Minibinder notebook: a helical binder against an Nlp-family transcriptional regulator

The target is a transcriptional regulator of the Nlp family from the bacterium Pseudovibrio; the chain used here may be only one domain of it.

Target sequence: MTHTREDDMDSAEILFLLRKAGRSYAFVDRTYTLPKGTAVNTARQPHPRGEQALAKVLGLSPLNIWPSRYDASTGERLSPQPLENYRTQRILAQRQNVTPDLTCEAAA

The binder is an 83-residue helical minibinder.

Starting design: DELDKMYESLLRKKERYKDYDDIVYDLDAVIDEMEKFMRKRERGELSEAGYSFAVELYEAFLAWLAEYKEENGIEDSEEEEEE

In silico complex, binder last:
Amino acid sequence: MTHTREDDMDSAEILFLLRKAGRSYAFVDRTYTLPKGTAVNTARQPHPRGEQALAKVLGLSPLNIWPSRYDASTGERLSPQPLENYRTQRILAQRQNVTPDLTCEAAA
Amino acid sequence: DELDKMYESLLRKKERYKDYDDIVYDLDAVIDEMEKFMRKRERGELSEAGYSFAVELYEAFLAWLAEYKEENGIEDSEEEEEE
């Protein structure tokens, strides 16, 4: 079973659920000894330690939060992750399209 | 508009609590989400349900902030609520 990023829980919903549990991204980072910013960054792209930490605080399986990052049949984290899951890969794909825009120099 | 008011309130709180790293970290996260809602509104893609969720997210943050301030002995409620 394969899922795409559209199947993942939205970052706004993750934050809402944290608040309903009386928690914060700062709480997640401190409780699991993660560098500051790790919990919020995990909502944007794969981070194995951040995924475990957020899931435990929310009381959910990481598979249920980010189906695109896990194998539905085994429950194991995908390795390698689909490249589109990484924010940097999505930015690089857009930059390649920006470079072709230079060939639109018909405006020149 | 109510999204604009919530967003400006969050920006004021970011300045008010700028010395509290934990508040700022989580406040930035809420601000980022509100900016996403505002962009959806500008594209005509923010449904009534989406608007309602943005309000709920904001109110949940306010409730969390009030409890965080109480637990950490942060006193500025007369400036925040009643000015």

All structures here are computed, not measured, and each change in binding is a structure prediction model's own rating of that variant's interface. Whether any of these designs binds in reality is unknown. A mutant becomes the new template only when it is predicted to bind better than the current one.

The site on the target is built mostly from helices. One stretch, Ser11 to Lys20, offers small and greasy residues (Ala12, Leu15, Phe16) and then a positive charge, Arg19. A second, Tyr25 to Arg30, carries an aromatic ring, Ala26 and the charged pair Asp29 and Arg30. A third supplies Val40 and Arg44, and loops add Asp10, Ser24, Lys36 and Gly37.

The binder meets this surface with its second and third helices. On helix 2, binder Tyr25 lies against target Tyr25, Ala26, Asp29 and Val40, and hydrogen-bonds to Asp29 and to the backbone of Gly37. Binder Asp21 and Asp22 pair with target Lys36 and Arg30. Binder Asp26 pairs with Arg19, and Glu33 hydrogen-bonds to Ser11. On helix 3, Phe53, Leu57, Ala60 and Trp64 cover Ala12, Leu15, Phe16 and Arg19.

1. D26W. The mutation is expected to reduce affinity severely. In the template, binder Asp26 forms a salt bridge with target Arg19, and its side chain hydrogen-bonds to the backbone of target Tyr25 and Ala26. With tryptophan the model cannot settle on a reliable placement, so no new contacts can be read. A likely reason is that the large, uncharged ring cannot replace the acid's charge pairing with Arg19. The starting design remains the template.

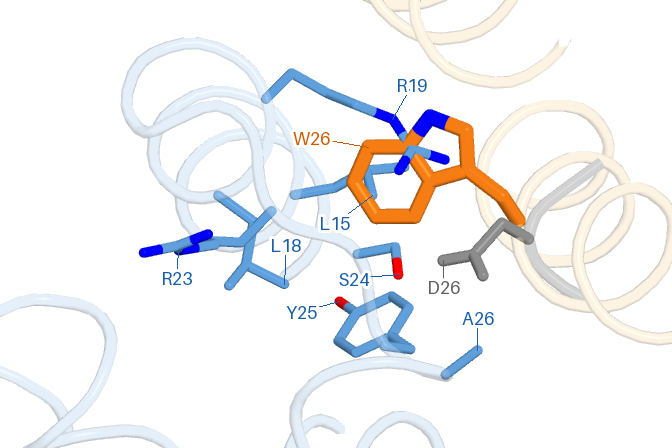
Close-up of D26W laid onto the earlier design's pose, with the old side chain in gray, the new one in orange, and target residues including Arg19, Ser24, Tyr25 and Ala26 in blue. Only one of the repeated predictions is pictured each time, with dashes for its possible hydrogen bonds; a bond that most other predictions lack is treated as absent in the text.

2. V30Q. Predicted affinity rises. Binder Val30, on helix 2, rests against target Leu15 in the template. Glutamine touches Leu15 and Arg19 only lightly, while binder Leu57 on helix 3 gains packing against Ala12. Perhaps a polar side chain is better suited than valine to a spot beside the charged Arg19, though these contacts explain the gain only in part. V30Q is carried forward and becomes the template.

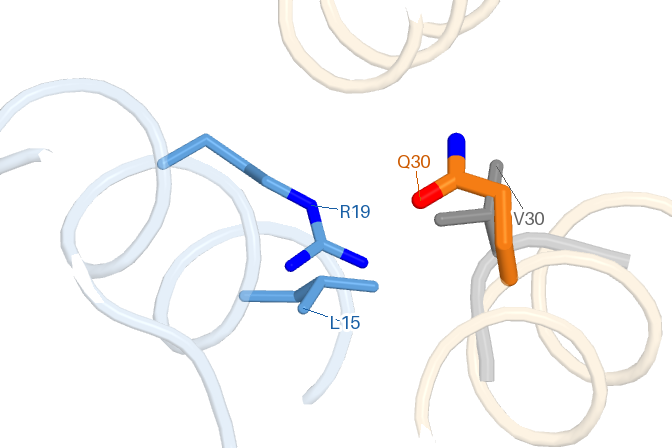
Close-up of V30Q, with target residues Leu15 and Arg19.

3. E33I and E56L. Together these mutations are expected to hurt. Binder Glu33, on helix 2, hydrogen-bonds to target Ser11 and packs on Ser11 and Ala12, despite sitting near the like-charged Asp10. Isoleucine gives up the hydrogen bond and packs on Ala12 and Leu15 instead. Position 56, on helix 3, grazes Phe16 before and after. Losing the polar contact with Ser11 may matter more than the added greasy packing, but the two mutations are not tested apart. The template stays as it is.

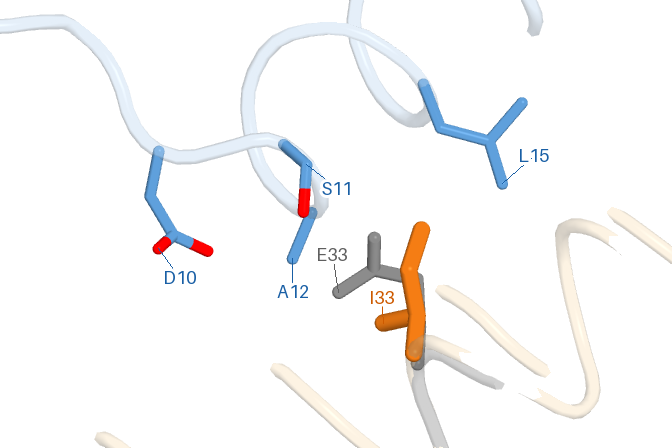
Close-up of E33I, with target residues Asp10, Ser11, Ala12 and Leu15.

4. E45R. Predicted affinity is essentially unchanged. Binder residue 45 lies in the loop after helix 2 and has no steady contact with the target, either as glutamate or as arginine. Reversing the charge here probably matters little because nothing on the target is close enough to respond. The template is kept.

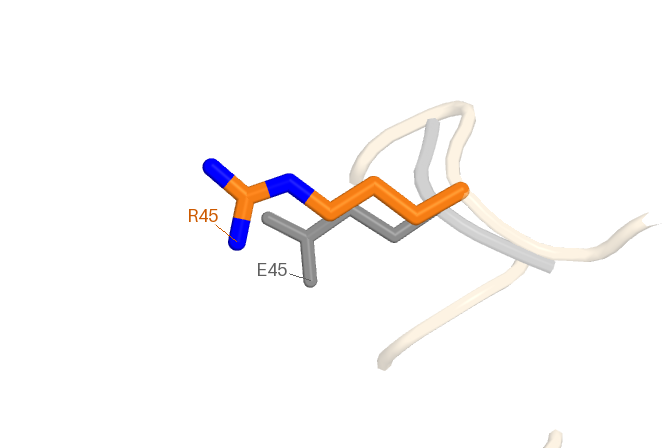
Close-up of E45R, where no target residue is close enough to be drawn.

5. A29T and Q30E. The pair is expected to reduce affinity. Binder Ala29 packs on target Tyr25; threonine keeps that contact and adds Leu15. Glu30 gains a salt bridge with Arg19, which Gln30 lacks. Elsewhere, however, binder Asp22 loses its packing on Ala26, and binder Tyr25 loses both its hydrogen bond to Asp29 and its packing there. The bulkier threonine may disturb this neighboring network, but a double mutant cannot show which change is responsible. The template does not change.

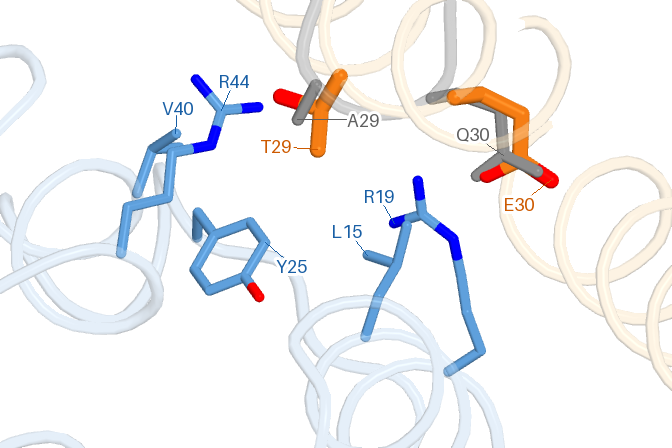
Close-up of A29T and Q30E, with target residues including Leu15, Arg19, Tyr25 and Val40.

6. E33H. On its own, this mutation is expected to hurt. Histidine still packs on target Ser11 and Ala12, but the hydrogen bond that Glu33 makes to Ser11 is gone. Two neighbors on helix 2 lose contacts as well: binder Lys36 its hydrogen bond to Ser11, and Phe37 its packing on Ala12. The plainest inference is that the ring fills the space without replacing glutamate's polar contact. Glu33 stays in the template.

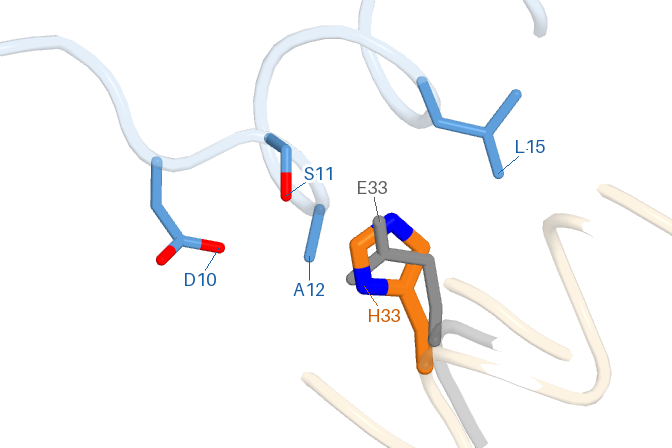
Close-up of E33H, with target residues Asp10, Ser11, Ala12 and Leu15.

7. E33Y. Predicted affinity falls steeply. On paper tyrosine looks well connected: it hydrogen-bonds to Ser11, to the Ser11 backbone and to target Tyr25, and it packs on Ser11, Ala12 and Leu15. Binder Phe61 even gains packing on Arg19. Against this, binder Asp26 loses its packing on Ser24, and Lys36 loses its hydrogen bond to Ser11. These losses look too small to account for so large a drop; tyrosine's bulk may be part of the cause. The template is unaltered.

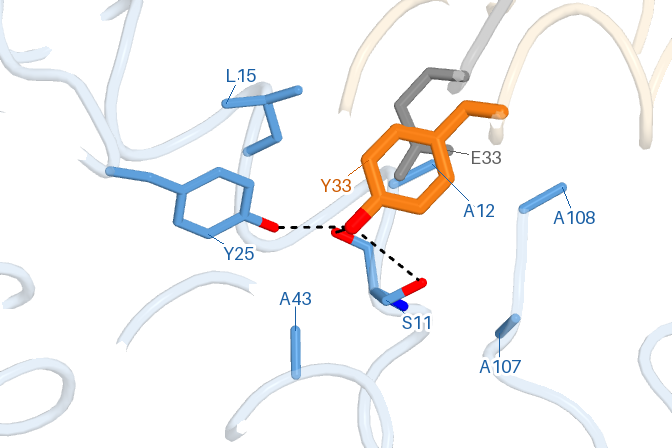
Close-up of E33Y, with target residues including Ser11, Ala12, Leu15 and Tyr25.

8. E42D. This mutation is expected to make no real difference. Binder residue 42 is on helix 2 but away from the target, and neither glutamate nor aspartate makes a steady contact. The change keeps the negative charge and shortens the side chain by one carbon, a small adjustment at a site the target does not feel. The template stands.

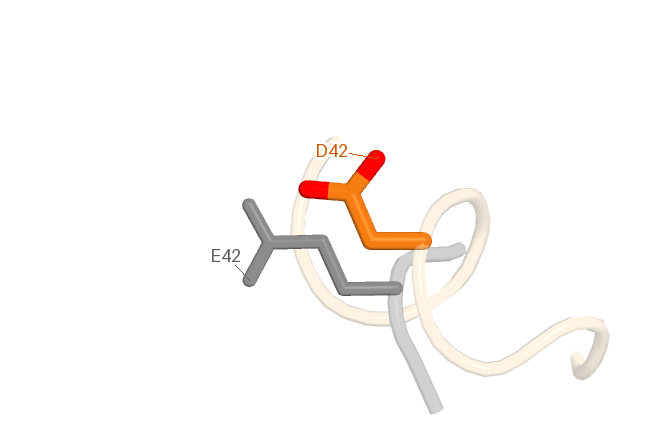
Close-up of E42D, where no target residue is close enough to be drawn.

9. A29V and F61E. In combination they are expected to reduce affinity. Valine at 29 packs on target Leu15, Tyr25 and Val40, where alanine reaches only Tyr25. On helix 3, Glu61 forms a salt bridge with Arg19, which Phe61 merely grazes. Yet binder Asp22 loses its packing on Ala26, and binder Tyr25 loses its packing on Asp29 and its hydrogen bond to the Gly37 backbone. As in mutant 5, a larger side chain at 29 coincides with a weakened network around binder Tyr25, though F61E could also contribute. The template is retained.

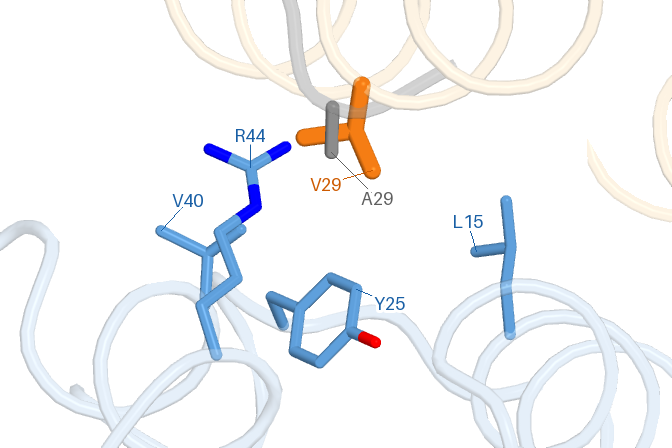
Close-up of A29V, with target residues Leu15, Tyr25, Val40 and Arg44.

10. D26E and D32T. The pair is expected to enhance affinity. Glu26 keeps the salt bridge with target Arg19 and the hydrogen bonds to the backbone of Tyr25 and Ala26, and it now packs on Tyr25 as well as Arg19 and Ser24. Thr32 still packs on Arg44 but gives up the salt bridge that Asp32 makes there. Binder Lys36 also no longer sits close to the like-charged Arg44. Glutamate's extra length may explain the added contact with Tyr25, but the gain belongs to the pair, since neither mutation is tested alone. Both are carried forward in the new template.

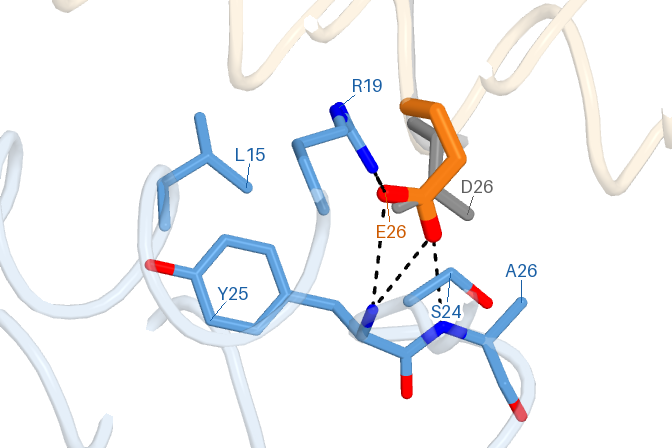
Close-up of D26E, with target residues including Arg19, Ser24, Tyr25 and Ala26.

11. E42D and E45R. Predicted affinity holds level. Both positions, one on helix 2 and one in the loop that follows, lack steady target contacts before and after. This agrees with the single mutants 8 and 4, now on a different template: neither the shorter acid nor the reversed charge has a partner to gain or lose. The template from mutant 10 remains.

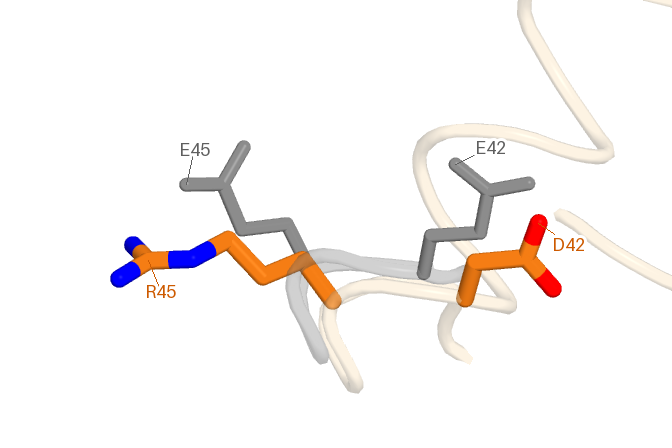
Close-up of E45R and E42D, where no target residue is close enough to be drawn.

12. S77L. No meaningful change is predicted. Binder residue 77 sits in the loop beyond helix 3, clear of the target. Leucine is larger and greasier than serine, but with no target surface nearby it has nothing to pack against. The template is left alone.

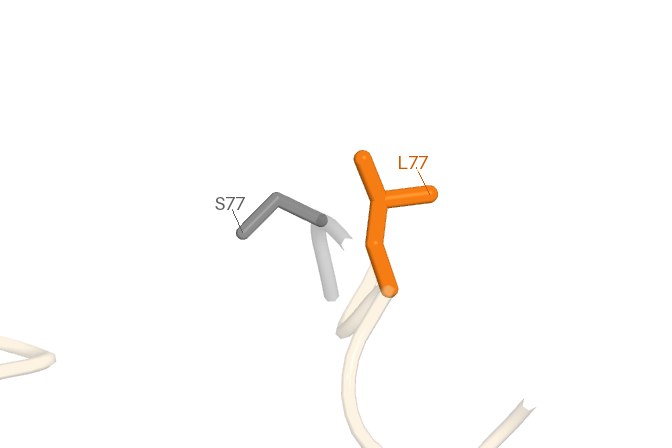
Close-up of S77L with the old binder laid onto the new pose, where no target residue is close enough to be drawn.

13. K69L. Predicted affinity stays about where it is. Residue 69 lies on helix 3, past the part that covers the target, and makes no steady contact as lysine or as leucine. Exchanging a positive charge for a greasy side chain therefore leaves the modelled interface without a direct gain or loss. The template carries on.

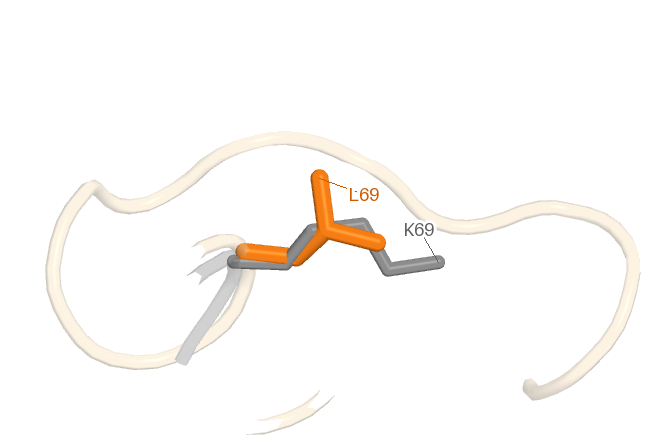
Close-up of K69L, where no target residue is close enough to be drawn.

14. E26N. The mutation is expected to hurt badly. Glu26 is the residue that pairs with target Arg19 and hydrogen-bonds to the backbone of Tyr25 and Ala26. Asparagine is polar but shorter and uncharged, so it cannot form the salt bridge. The model finds no placement it trusts, which leaves the mutant's own contacts unknown. Glu26 stays.

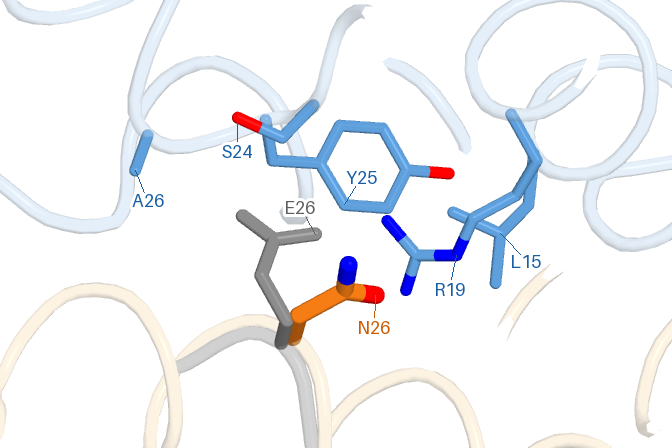
Close-up of E26N laid onto the earlier design's pose, with target residues including Arg19, Ser24, Tyr25 and Ala26.

15. E26L and A29Y. A large loss of affinity is predicted for this pair. Leucine removes the charge that faces Arg19, and tyrosine puts a big ring where small Ala29 packs on target Tyr25. Again the model offers no dependable pose, so neither side chain's new surroundings can be described. Either change could plausibly do harm, one through lost charge and the other through size, and this mutant cannot separate them. The template is unchanged.

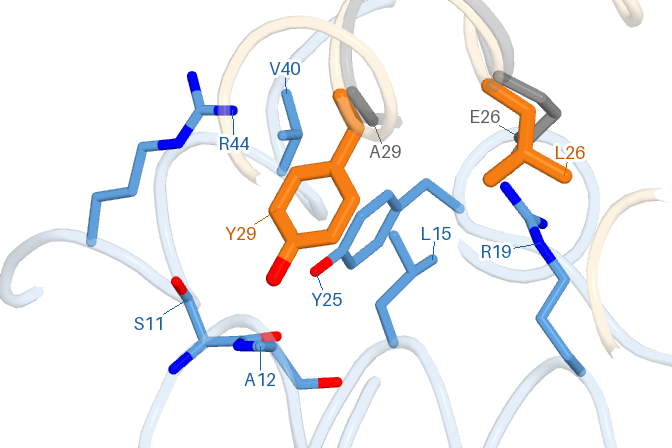
Close-up of E26L and A29Y laid onto the earlier design's pose, with target residues including Leu15, Arg19, Tyr25 and Val40.

16. E26M. Predicted affinity drops sharply. This is a single mutation, so the loss can be assigned to position 26. Methionine is long and flexible, roughly comparable to glutamate in size, but it has no charge to pair with target Arg19. Once more no trustworthy placement emerges. The result suggests that filling the space is not enough here and that the acid itself matters. Glu26 is kept.

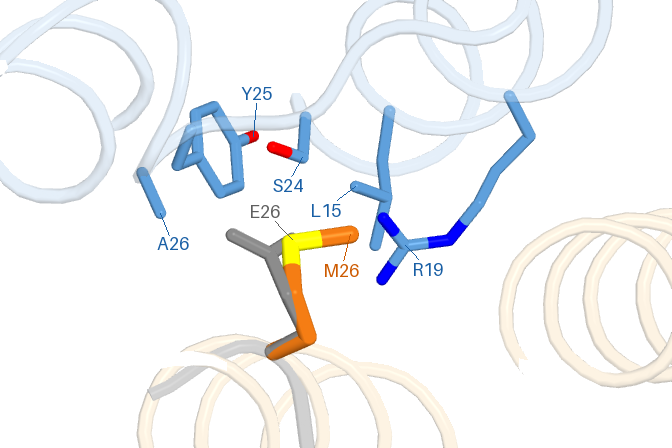
Close-up of E26M laid onto the earlier design's pose, with target residues including Arg19, Ser24, Tyr25 and Ala26.

17. E35R. Affinity is expected to stay much the same. Although residue 35 is on helix 2, between the contacting residues Glu33 and Lys36, it has no steady target contact itself, as glutamate or as arginine. Sharing a helix with interface residues does not place a side chain in the interface. The template is not replaced.

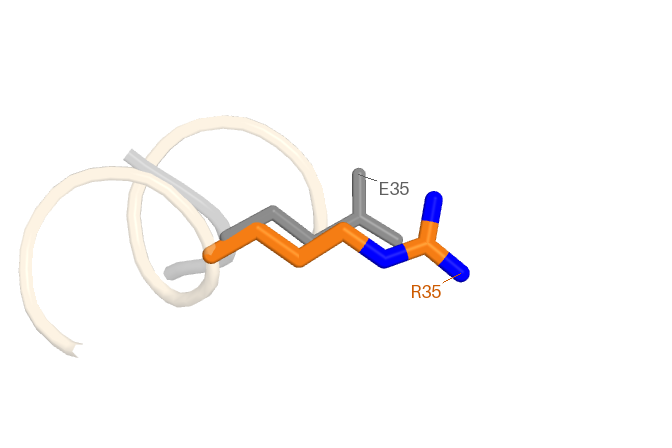
Close-up of E35R, where no target residue is close enough to be drawn.

18. S52A and E82D. Together they leave predicted affinity about level. Residue 52 is on helix 3, next to the contacting Phe53, yet makes no steady contact of its own; residue 82 is in the loop at the far end of the chain. Both changes are small, and neither side chain meets the target. The template persists.

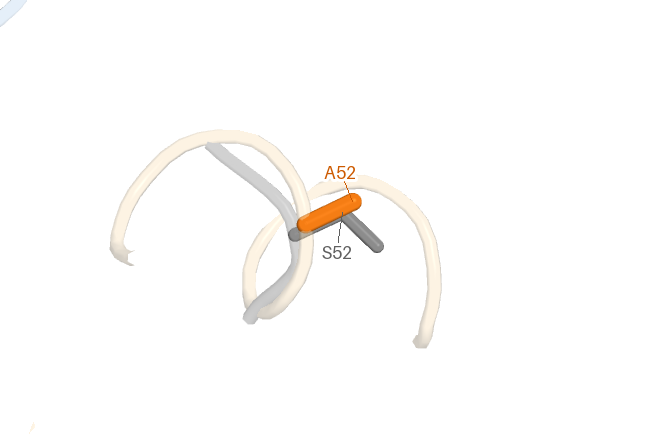
Close-up of S52A, where no target residue is close enough to be drawn.

19. E42D and E59R. The outcome is again predicted to be flat. Position 42 is as silent here as in mutants 8 and 11. Residue 59, on helix 3, reverses its charge without steady target contact before or after, which probably explains the lack of effect. The template stays.

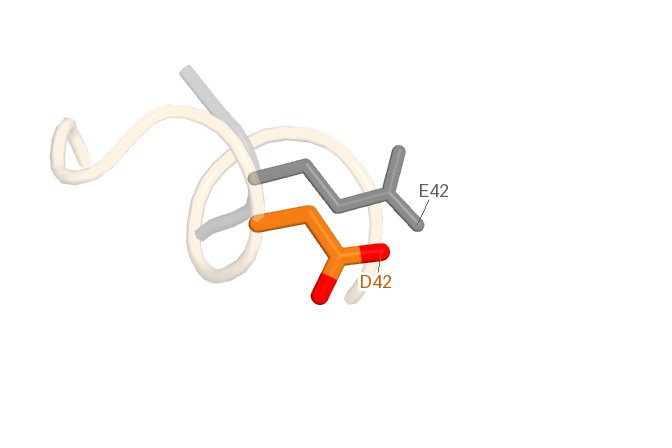
Close-up of E42D, where no target residue is close enough to be drawn.

The overall best is therefore mutant 10, which combines V30Q, D26E and D32T. It is predicted to bind far better than the starting design, and the model is confident in its interface.

Final design: DELDKMYESLLRKKERYKDYDDIVYELDAQITEMEKFMRKRERGELSEAGYSFAVELYEAFLAWLAEYKEENGIEDSEEEEEE

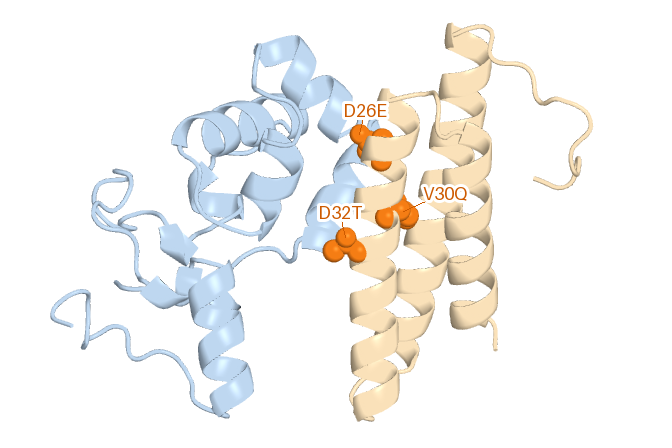
The whole final complex, with the target in pale blue, the binder in pale orange, and the side chains that differ from the start as orange spheres.

What this target wants from a binder

The predictions favor an acid at binder position 26, facing target Arg19 and the backbone of Tyr25 and Ala26. Tryptophan, asparagine and methionine each bring a large predicted loss, as does leucine in a pair. Glutamate appears in the best design, but its advantage over aspartate is not separated from D32T.

Position 33 favors glutamate, beside Ser11 and Ala12. Histidine and tyrosine both hurt alone, as does isoleucine alongside E56L. Tyrosine shows that extra hydrogen bonds on paper do not guarantee a better prediction.

At position 29, small alanine against target Tyr25 is the safest choice. Threonine, valine and tyrosine all appear in weaker mutants, but always with a second mutation, so this lesson is tentative. At position 30, glutamine improves on valine, and in the final model it hydrogen-bonds to Arg19. Glutamate there is tested only together with A29T, so its own effect stays open.

Binder Tyr25 and Asp22, and the greasy face of Phe53, Leu57, Ala60 and Trp64, run through the whole modelled interface. None of them is mutated here, so keeping them is advice from their contacts, not from a test.

Finally, changes at 35, 42, 45, 52, 59, 69, 77 and 82, where the side chains have no steady target contact, do not move the prediction. For stronger predicted binding, effort is better spent on side chains that meet the target, keeping the acid opposite Arg19 and avoiding bulk where the fit is already close.